# Reshaping a minibinder against a Cardiobacterium endonuclease domain-containing protein

Target sequence: MRTRRNEKLQDYAQTLRHNMTDTERCLWQKIRGGQRGNIKFRRQYVIGNYIADFAAPEIHLIIELDGGQHAERQFYDQQRSLFLQSQGYRVLRFWNHDVLQRTDAVLAEILKYCAI

Starting binder sequence: MSEAEELLEELAEFGNAGDPKMERLARLYGFTPEEIALYRRAARESPNGYQLDPSSPAYRELRERLRRR

Here is the predicted structure of the unmutated complex.
Amino acid sequence: MRTRRNEKLQDYAQTLRHNMTDTERCLWQKIRGGQRGNIKFRRQYVIGNYIADFAAPEIHLIIELDGGQHAERQFYDQQRSLFLQSQGYRVLRFWNHDVLQRTDAVLAEILKYCAI
Amino acid sequence: MSEAEELLEELAEFGNAGDPKMERLARLYGFTPEEIALYRRAARESPNGYQLDPSSPAYRELRERLRRR
């Protein structure tokens, strides 16, 4: 079902794809094109009211990059996690600095779900 | 209505104020540093941390600044 809200979320996702952060670019270059277990990842994936940083829908995997969270955002984070889990998704979260500085460890964790 | 004003209205109507991507979109749509500070304060004034409150002082000030552009 497409709604005016969903169309706005798709527009936001497109804007974010055209304006990737350094961390997003780093990870994208390592997972794009099916290069990790022939799994297709998508960037800025709209699902429900949310835009996931990366998703592999065929294996129900979402990857979220984290630059820092404050306690005052716990309600939003909880609602997001409950929704994604209700849709059958497993959510992996990585710190931005881990993506940039410990890239191989991040990829190894992601690969646990791609190669099986 | 500008993309900046539309984003502010979406944050009040549908939420996602706690999502870091919304602040990132605000910057991409031309919020000044002062307007980002107001956005952050409006998020803190939100009763649920999810939807901006149109009656909050920070939200009202931000909307007024965006409308004057």
């Amino acid at each position: 079902m497409r709604t005016r809200r969903n169309e706005k979320l798709q527009d936001y996702a497109q804007t974010l794809r055209h304006n990737m952060t350094d961390t997003e670019r780093c990870l994208w270059q390592k997972i794009r094109g099916g290069q990790r277990g022939n799994i297709k990842f998508r960037r800025q994936y709209v699902i429900g009211n949310y835009i996931a940083d990366f998703a592999a829908p065929e294996i129900h995997l979402i990857i979220e990059l984290d630059g820092g969270q404050h306690a005052e955002r716990q309600f939003y984070d909880q609602q997001r996690s409950l929704f994604l889990q209700s849709q059958g998704y497993r959510v992996l979260r990585f710190w931005n600095h881990d993506v940039l500085q410990r890239t191989d460890a991040v990829l190894a964790e992601i690969l646990k779900y791609c190669a099986i | 209505m500008s993309e900046a004003e539309e984003l502010l209205e979406e944050l009040a109507e549908f939420g996602n104020a706690g999502d870091p991507k919304m602040e990132r979109l605000a910057r991409l749509y031309g919020f000044t540093p002062e307007e980002i500070a107001l956005y952050r304060r409006a998020a803190r004034e939100s009763p649920n941390g999810y939807q901006l409150d149109p009656s909050s002082p920070a939200y009202r000030e931000l909307r007024e600044r965006l409308r004057r552009r």

The target is an endonuclease domain-containing protein from Cardiobacterium, possibly just one domain of it, and the binder is a 69-residue miniprotein. Every structure and outcome here is a computer prediction, with no experiment behind it.

One side of the site is a helical stretch of the target bearing Arg5, Lys8, Tyr12, Thr15 and Leu16. Another is formed by target Arg73, Phe75, Tyr76 and Arg80. The site also includes Ile51, on a strand, and the acidic Glu24, Asp53 and Glu64. The starting binder met this surface with its first two helices and two loops. Each variant was built on the current lead, meaning the best design up to that point, and compared with it.

## K21W

Lys21, on the binder's second helix, lay against target Leu16 and Ile51, hydrogen-bonded to Gln44 and the Ile51 backbone, and formed a salt bridge with Asp53. With tryptophan there, computed binding fell sharply.

The ring touched target Leu9, Tyr12, Leu16 and Ile51, but the polar links vanished and the binder shifted position. Extra hydrophobic contact apparently could not replace a positive charge reaching Asp53.

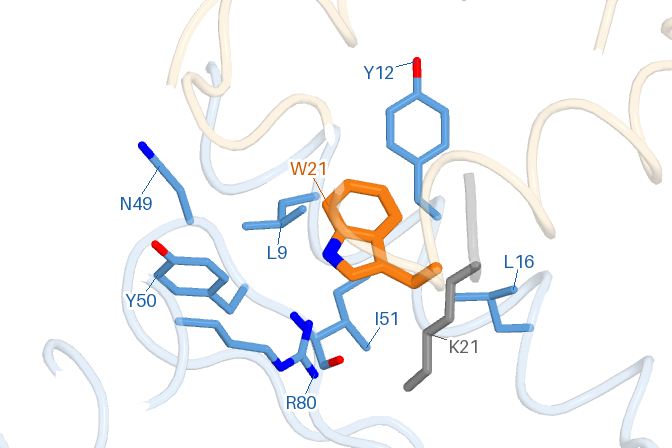
K21W near target Tyr12, Leu16 and Ile51, with the old side chain in gray, the new one in orange and target residues in blue. These views use one predicted model apiece and draw its polar contacts as dashes; the text goes by what most predictions agree on, which may be fewer bonds.

## L25F

Binder Leu25, also on the second helix, nestled against target Tyr12, Thr15 and Leu16. The phenylalanine variant scored far below the lead.

Phe25 kept Tyr12 and Thr15 but lost Leu16, and binder Leu7 came away from Tyr12. A rigid ring is probably too bulky for a spot that leucine fills snugly.

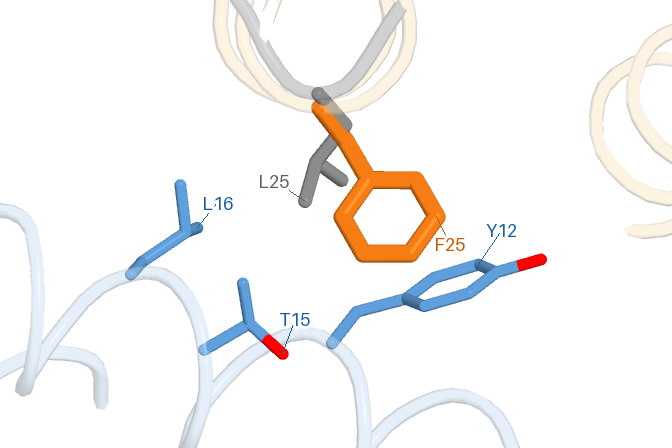
L25F beside target Tyr12, Thr15 and Leu16.

## F14N/Y50P

Binder Phe14, on the first helix, rested on target Arg5, while binder Tyr50, in a loop, touched target Phe75 and Tyr76. The calculation disfavored this pair of substitutions.

Asn14 added a hydrogen bond to Arg5, and Pro50 retained only Phe75. Losing Tyr76 or constraining the loop may have hurt, but the two effects cannot be separated.

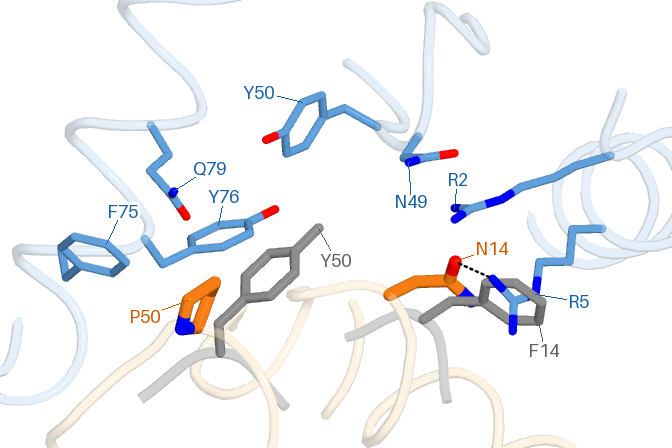
F14N and Y50P, with target residues including Arg5, Phe75 and Tyr76.

## N48Q

Asn48, in a binder loop, sat against target Phe75. Lengthening it to glutamine lowered computed binding.

Gln48 only grazed the ring, and the salt bridge from binder Asp19 to target Arg80 disappeared. The shorter amide seems to fit better here.

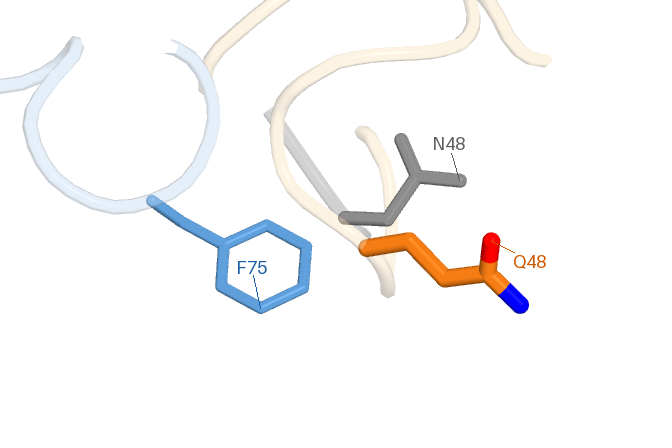
N48Q next to target Phe75.

## E10K

Glu10, on the binder's first helix, leaned on target Lys8. Reversing its charge with lysine left predicted binding about the same, and the substitution was not kept.

Lys10 touched both Lys8 and Tyr12, while binder Phe14 picked up target Leu9, Tyr12 and Asn49. Those gains may have offset an unfavorable charge, or charge may matter little at this position.

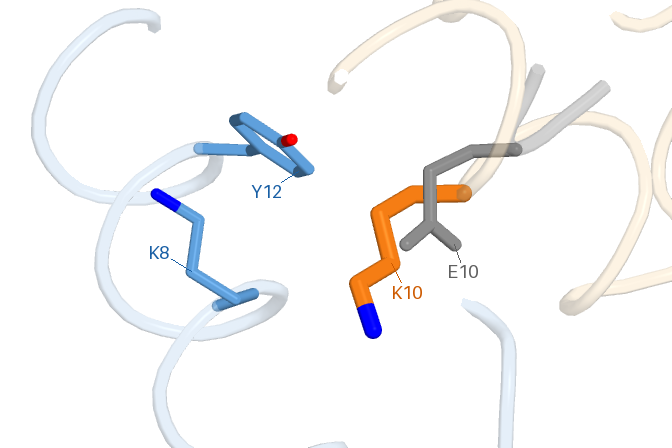
E10K with target Lys8 and Tyr12.

## F14H

The binder's Phe14, whose partner was target Arg5, was next replaced by histidine. Computed binding went up, and this variant became the current lead.

His14 rested on Arg5 just as phenylalanine had, so the contacts do not explain the gain. A smaller, more polar ring may simply suit a charged neighbor.

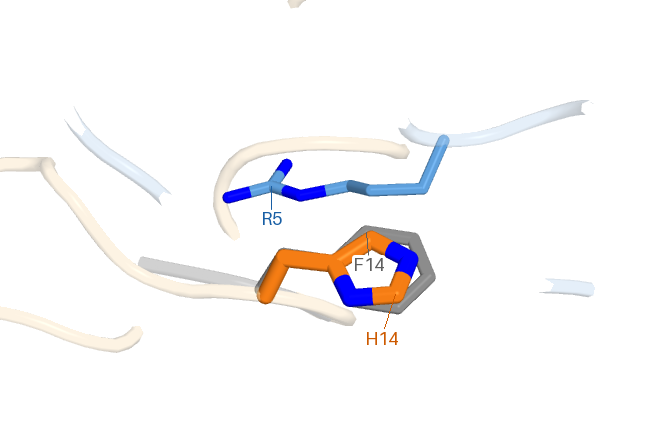
F14H against target Arg5.

## N16L/L28Q

Binder Asn16, in the loop between the first two helices, hydrogen-bonded to the backbone of target Asn49. Binder Leu28, on the second helix, touched target Thr15 and Asn19. The double variant was strongly disfavored by the calculation.

Leu16 in the binder, with no polar side chain to offer, merely brushed the target, whereas Gln28 kept both its neighbors. Binder Arg24 also lost its hold on target Leu16 and the Asn19 backbone. The missing loop hydrogen bond is a plausible cause, though neither substitution was tried alone.

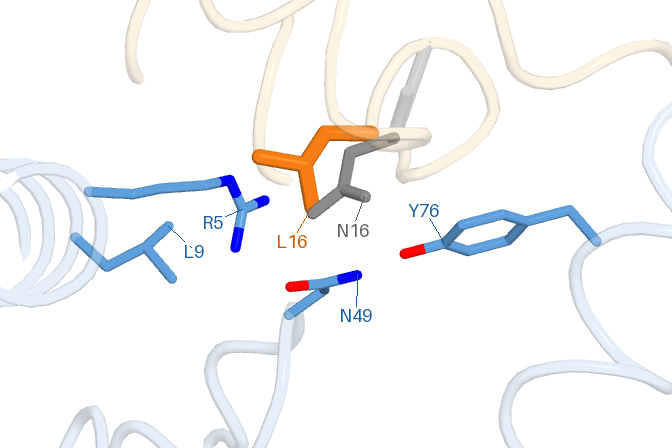
N16L among target Arg5, Leu9, Asn49 and Tyr76.

## L7I

Leu7, on the binder's first helix, lay against target Tyr12. Exchanging it for its isomer, isoleucine, sent computed binding far down.

Ile7 still touched Tyr12, and binder Tyr29 even gained a hydrogen bond to target Thr15, so the contacts offer no clear explanation. Isoleucine branches closer to the backbone, which might disturb the helix or its fit against the ring.

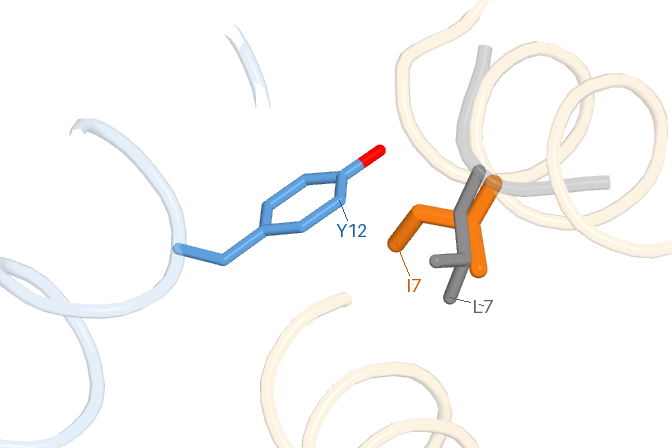
L7I beside target Tyr12.

## K21R

Binder Lys21 bridged to target Asp53, hydrogen-bonded to Gln44 and the Ile51 backbone, and lay along Leu16 and Ile51, close to the like-charged Arg80. The arginine variant scored above the lead and took its place, carrying His14 with it.

Arg21 gave up Gln44, kept the other contacts and added a salt bridge to target Glu64. Its longer reach and broad guanidinium group probably let it serve both acids at once, outweighing any repulsion from Arg80.

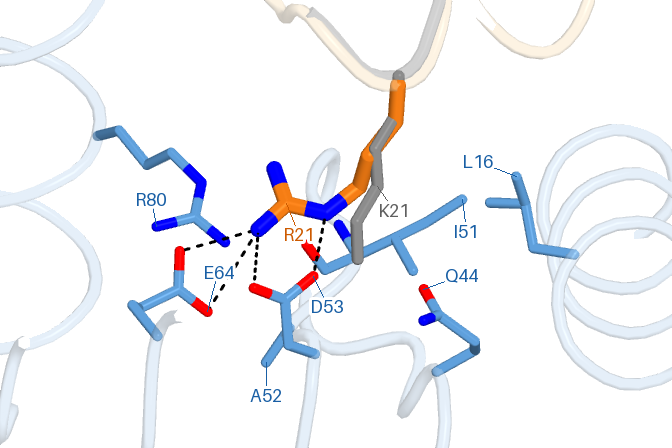
K21R with target residues including Ile51, Asp53, Glu64 and Arg80.

## E6K/E10L

On the binder's first helix, Glu6 formed a salt bridge with target Lys8. Binder Glu10 by now formed one with target Arg5 and also touched Lys8 and Tyr12. Replacing both caused a large drop in computed binding.

Lys6 put a positive charge beside Lys8, and Leu10 kept Lys8 and Tyr12 but lost Arg5. Since position 10 had earlier tolerated lysine, suspicion falls on position 6, or on removing both acids opposite a basic surface.

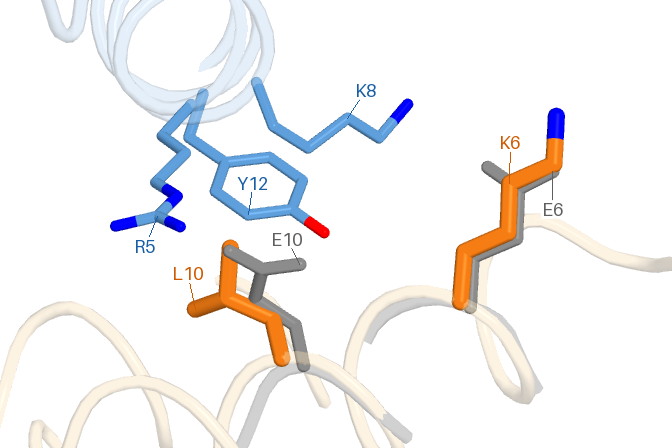
E6K and E10L facing target Arg5, Lys8 and Tyr12.

## L7F

Binder Leu7, the neighbor of target Tyr12, was changed to phenylalanine. This variant scored below the lead.

Phe7 maintained the Tyr12 contact, and no other contact changed to explain the decline. Taken with the isoleucine result, this suggests that leucine's particular shape matters more than hydrophobicity alone.

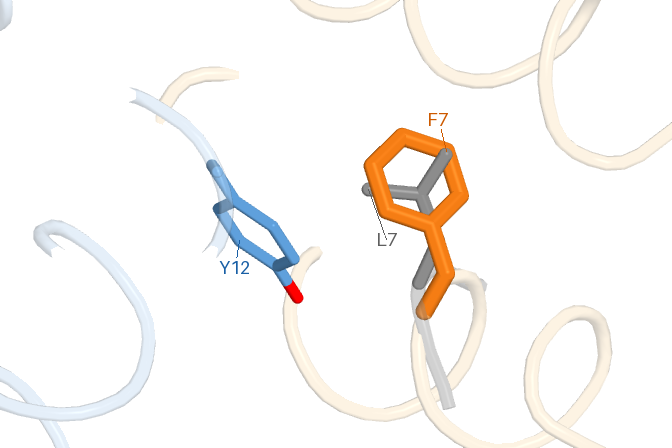
L7F next to target Tyr12.

## L7F/R21Q

Here the same substitution at binder Leu7, opposite target Tyr12, was combined with glutamine in place of Arg21, the partner of target Asp53 and Glu64. Computed binding went down steeply.

Gln21 hydrogen-bonded to target Gln44 and Asp53, but both salt bridges and the Ile51 contacts were gone. L7F alone had cost less on the same lead, so the extra damage probably came from position 21, where neutral hydrogen bonds seem a poor substitute for charge.

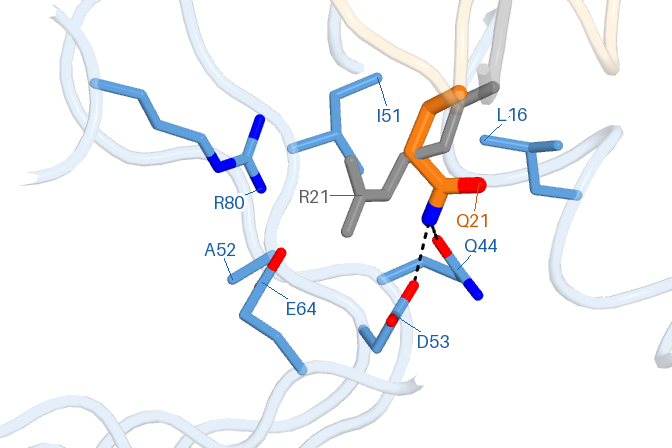
R21Q with target residues including Gln44, Ile51, Asp53 and Glu64.

## E10D

Binder Glu10 paired with target Arg5 and touched Lys8 and Tyr12. Shortening it to aspartate made little difference to the calculation, and the lead stayed as it was.

Asp10 preserved the Arg5 salt bridge and traded Lys8 for a hydrogen bond to Tyr12. This position seems able to use several arrangements about equally well.

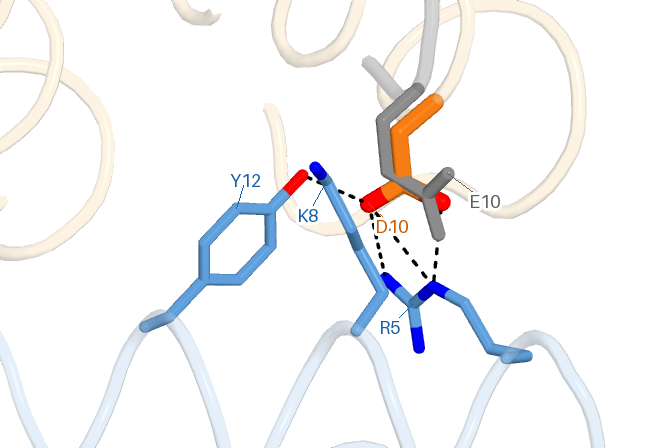
E10D among target Arg5, Lys8 and Tyr12.

## E10Q/Y50D

This variant neutralized binder Glu10, the salt-bridge partner of target Arg5, and put aspartate at binder Tyr50, which by then touched only target Tyr76. The calculation favored it, and both substitutions passed into the new lead.

Gln10 hydrogen-bonded to Arg5 and lay against Lys8, while Asp50 touched both Phe75 and Tyr76. Binder His14 also gained a backbone hydrogen bond with target Asn49. A small acidic residue might suit a region flanked by target Arg73 and Arg80, but Asp50 formed no salt bridge, and neither substitution can take the credit alone.

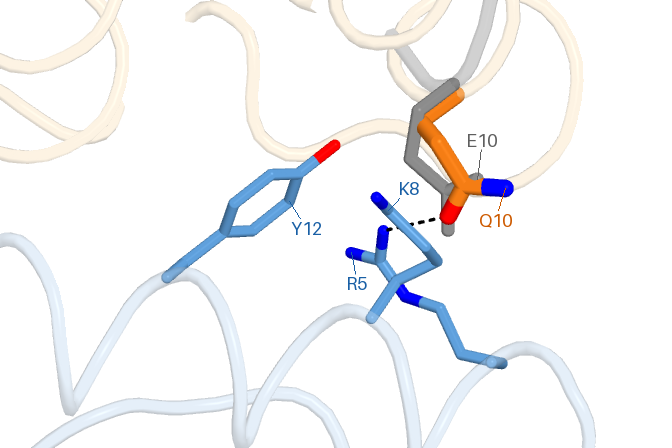
E10Q with target Arg5, Lys8 and Tyr12.

## R44F

Arg44, on the binder's third helix, made only glancing contact with target Glu72. With phenylalanine in its place, computed binding held roughly steady, and the substitution was left behind.

Phe44 found no stable partner on the target. The position probably lies too far out on the rim to matter much.

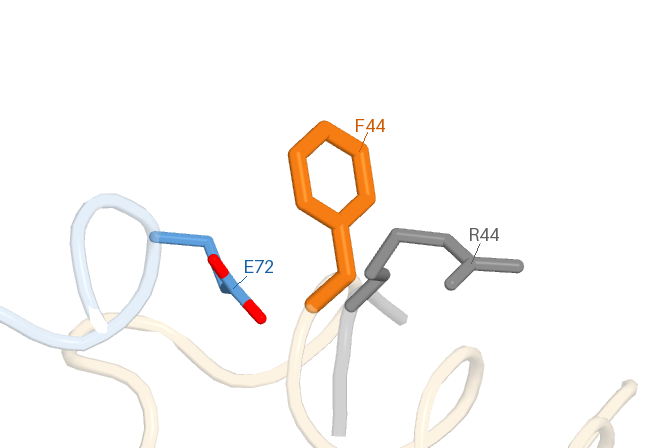
R44F near target Glu72.

## R21K/D50F

Binder Arg21, which bridged target Asp53 and Glu64, was returned to lysine, and binder Asp50, against target Phe75 and Tyr76, became phenylalanine. The variant scored below the lead.

Lys21 regained target Gln44 but lost Glu64, and Phe50 touched target Tyr76 and Gln79 while leaving Phe75. The decline agrees with the earlier preference for arginine, although position 50 may have contributed.

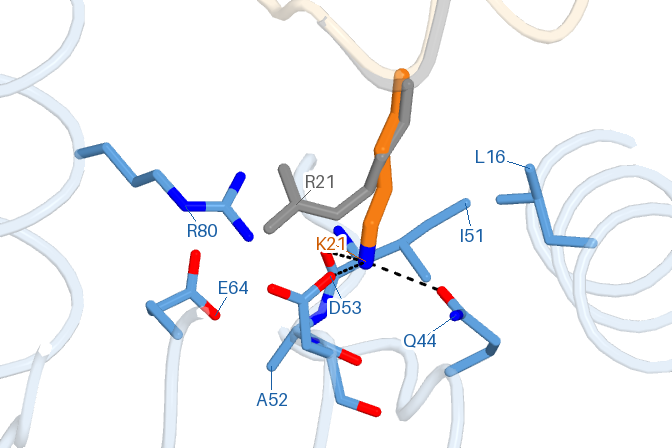
R21K with target residues including Gln44, Asp53 and Glu64.

## P20I

Pro20, at the start of the binder's second helix, rested on target Arg73. Isoleucine was neither favored nor disfavored, so proline stayed.

Ile20 kept that contact. The binder gained links from its Gly18 backbone to Arg73 and from Asp19 to target Arg80, but Asp50 lost target Phe75. Either nonpolar side chain appears adequate here.

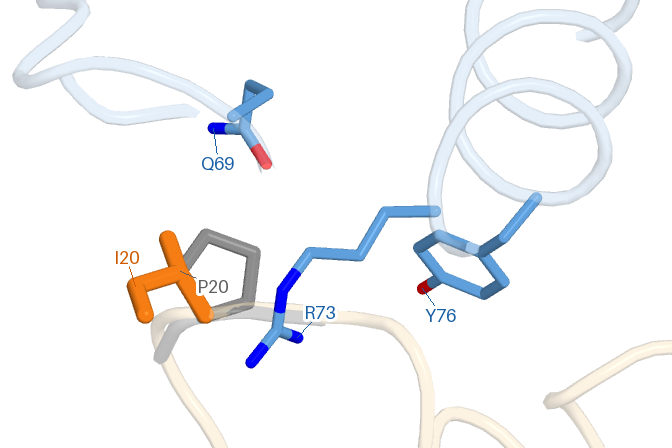
P20I beside target Gln69, Arg73 and Tyr76.

## Y29G

Binder Tyr29, on the second helix, lay against target Tyr12. Cutting it back to glycine lowered computed binding dramatically.

Gly29 made no lasting contact, and the first helix rearranged its contacts too: binder Leu7 left Tyr12, Glu6 lost target Lys8 and Gln10 lost target Arg5. The tyrosine likely helps organize the cluster around Tyr12, and glycine may also weaken the helix.

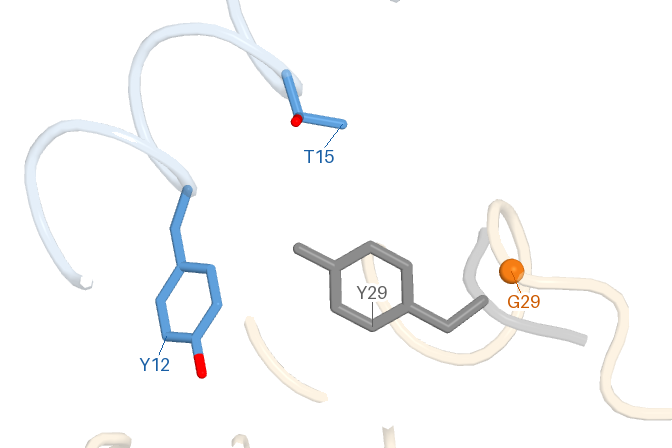
Y29G near target Tyr12 and Thr15.

## R24Y

Arg24, on the binder's second helix, formed a salt bridge with target Glu24 and touched target Leu16 and Thr21. The tyrosine variant scored far below the lead.

Tyr24 reached only target Asn19. The binder moved on the surface and lost its first-helix links to target Arg5 and Lys8. As at position 21, a long cationic side chain seems to help hold the binder in place.

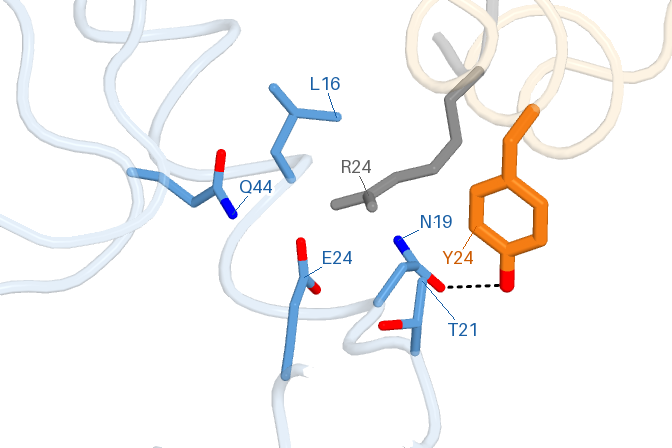
R24Y with target residues including Leu16, Asn19, Thr21 and Glu24.

## The final design

The best design overall was E10Q/F14H/K21R/Y50D. It scored far above the starting binder, and its interface was predicted with confidence.

Final binder sequence: MSEAEELLEQLAEHGNAGDPRMERLARLYGFTPEEIALYRRAARESPNGDQLDPSSPAYRELRERLRRR

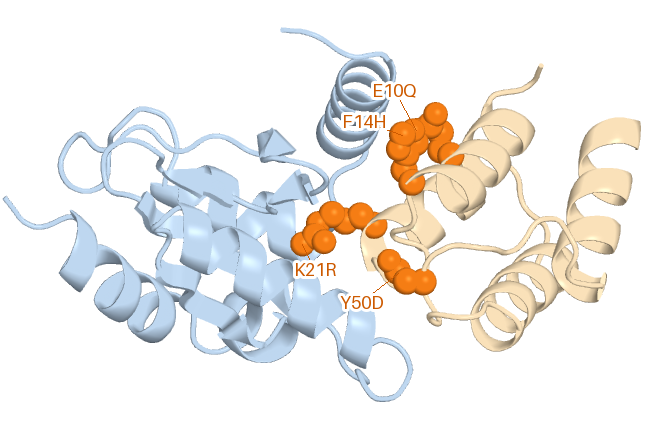
The final complex, with the target in pale blue, the binder in pale orange and the side chains that differ from the start as orange spheres.

## What this target wants from a binder

The predictions favor long, positively charged side chains on the binder's second helix: arginine at 21 for target Asp53 and Glu64, and arginine at 24 for target Glu24. An aromatic residue at either position displaced the binder and sharply reduced computed binding.

Around target Tyr12 and Leu16, they favor a closely fitted nonpolar cluster of binder Leu7, Leu25 and Tyr29. Larger rings at 7 or 25, isoleucine at 7 and glycine at 29 are all best avoided.

Opposite target Arg5 and Lys8, the calculation prefers histidine to phenylalanine at binder position 14. It also supports keeping Glu6, though that evidence comes from a double substitution. Position 10 accepted several polar residues, with glutamine in the best design.

In the binder's loops, the predictions favor asparagine over glutamine at 48. More tentatively, they favor Asn16 for the backbone of target Asn49, and Asp50 beside target Phe75 and Tyr76. Binder positions 20 and 44 each tolerated the one substitution tried. Overall, predicted binding rewarded matched charge and close fit, and gained nothing from added hydrophobic bulk.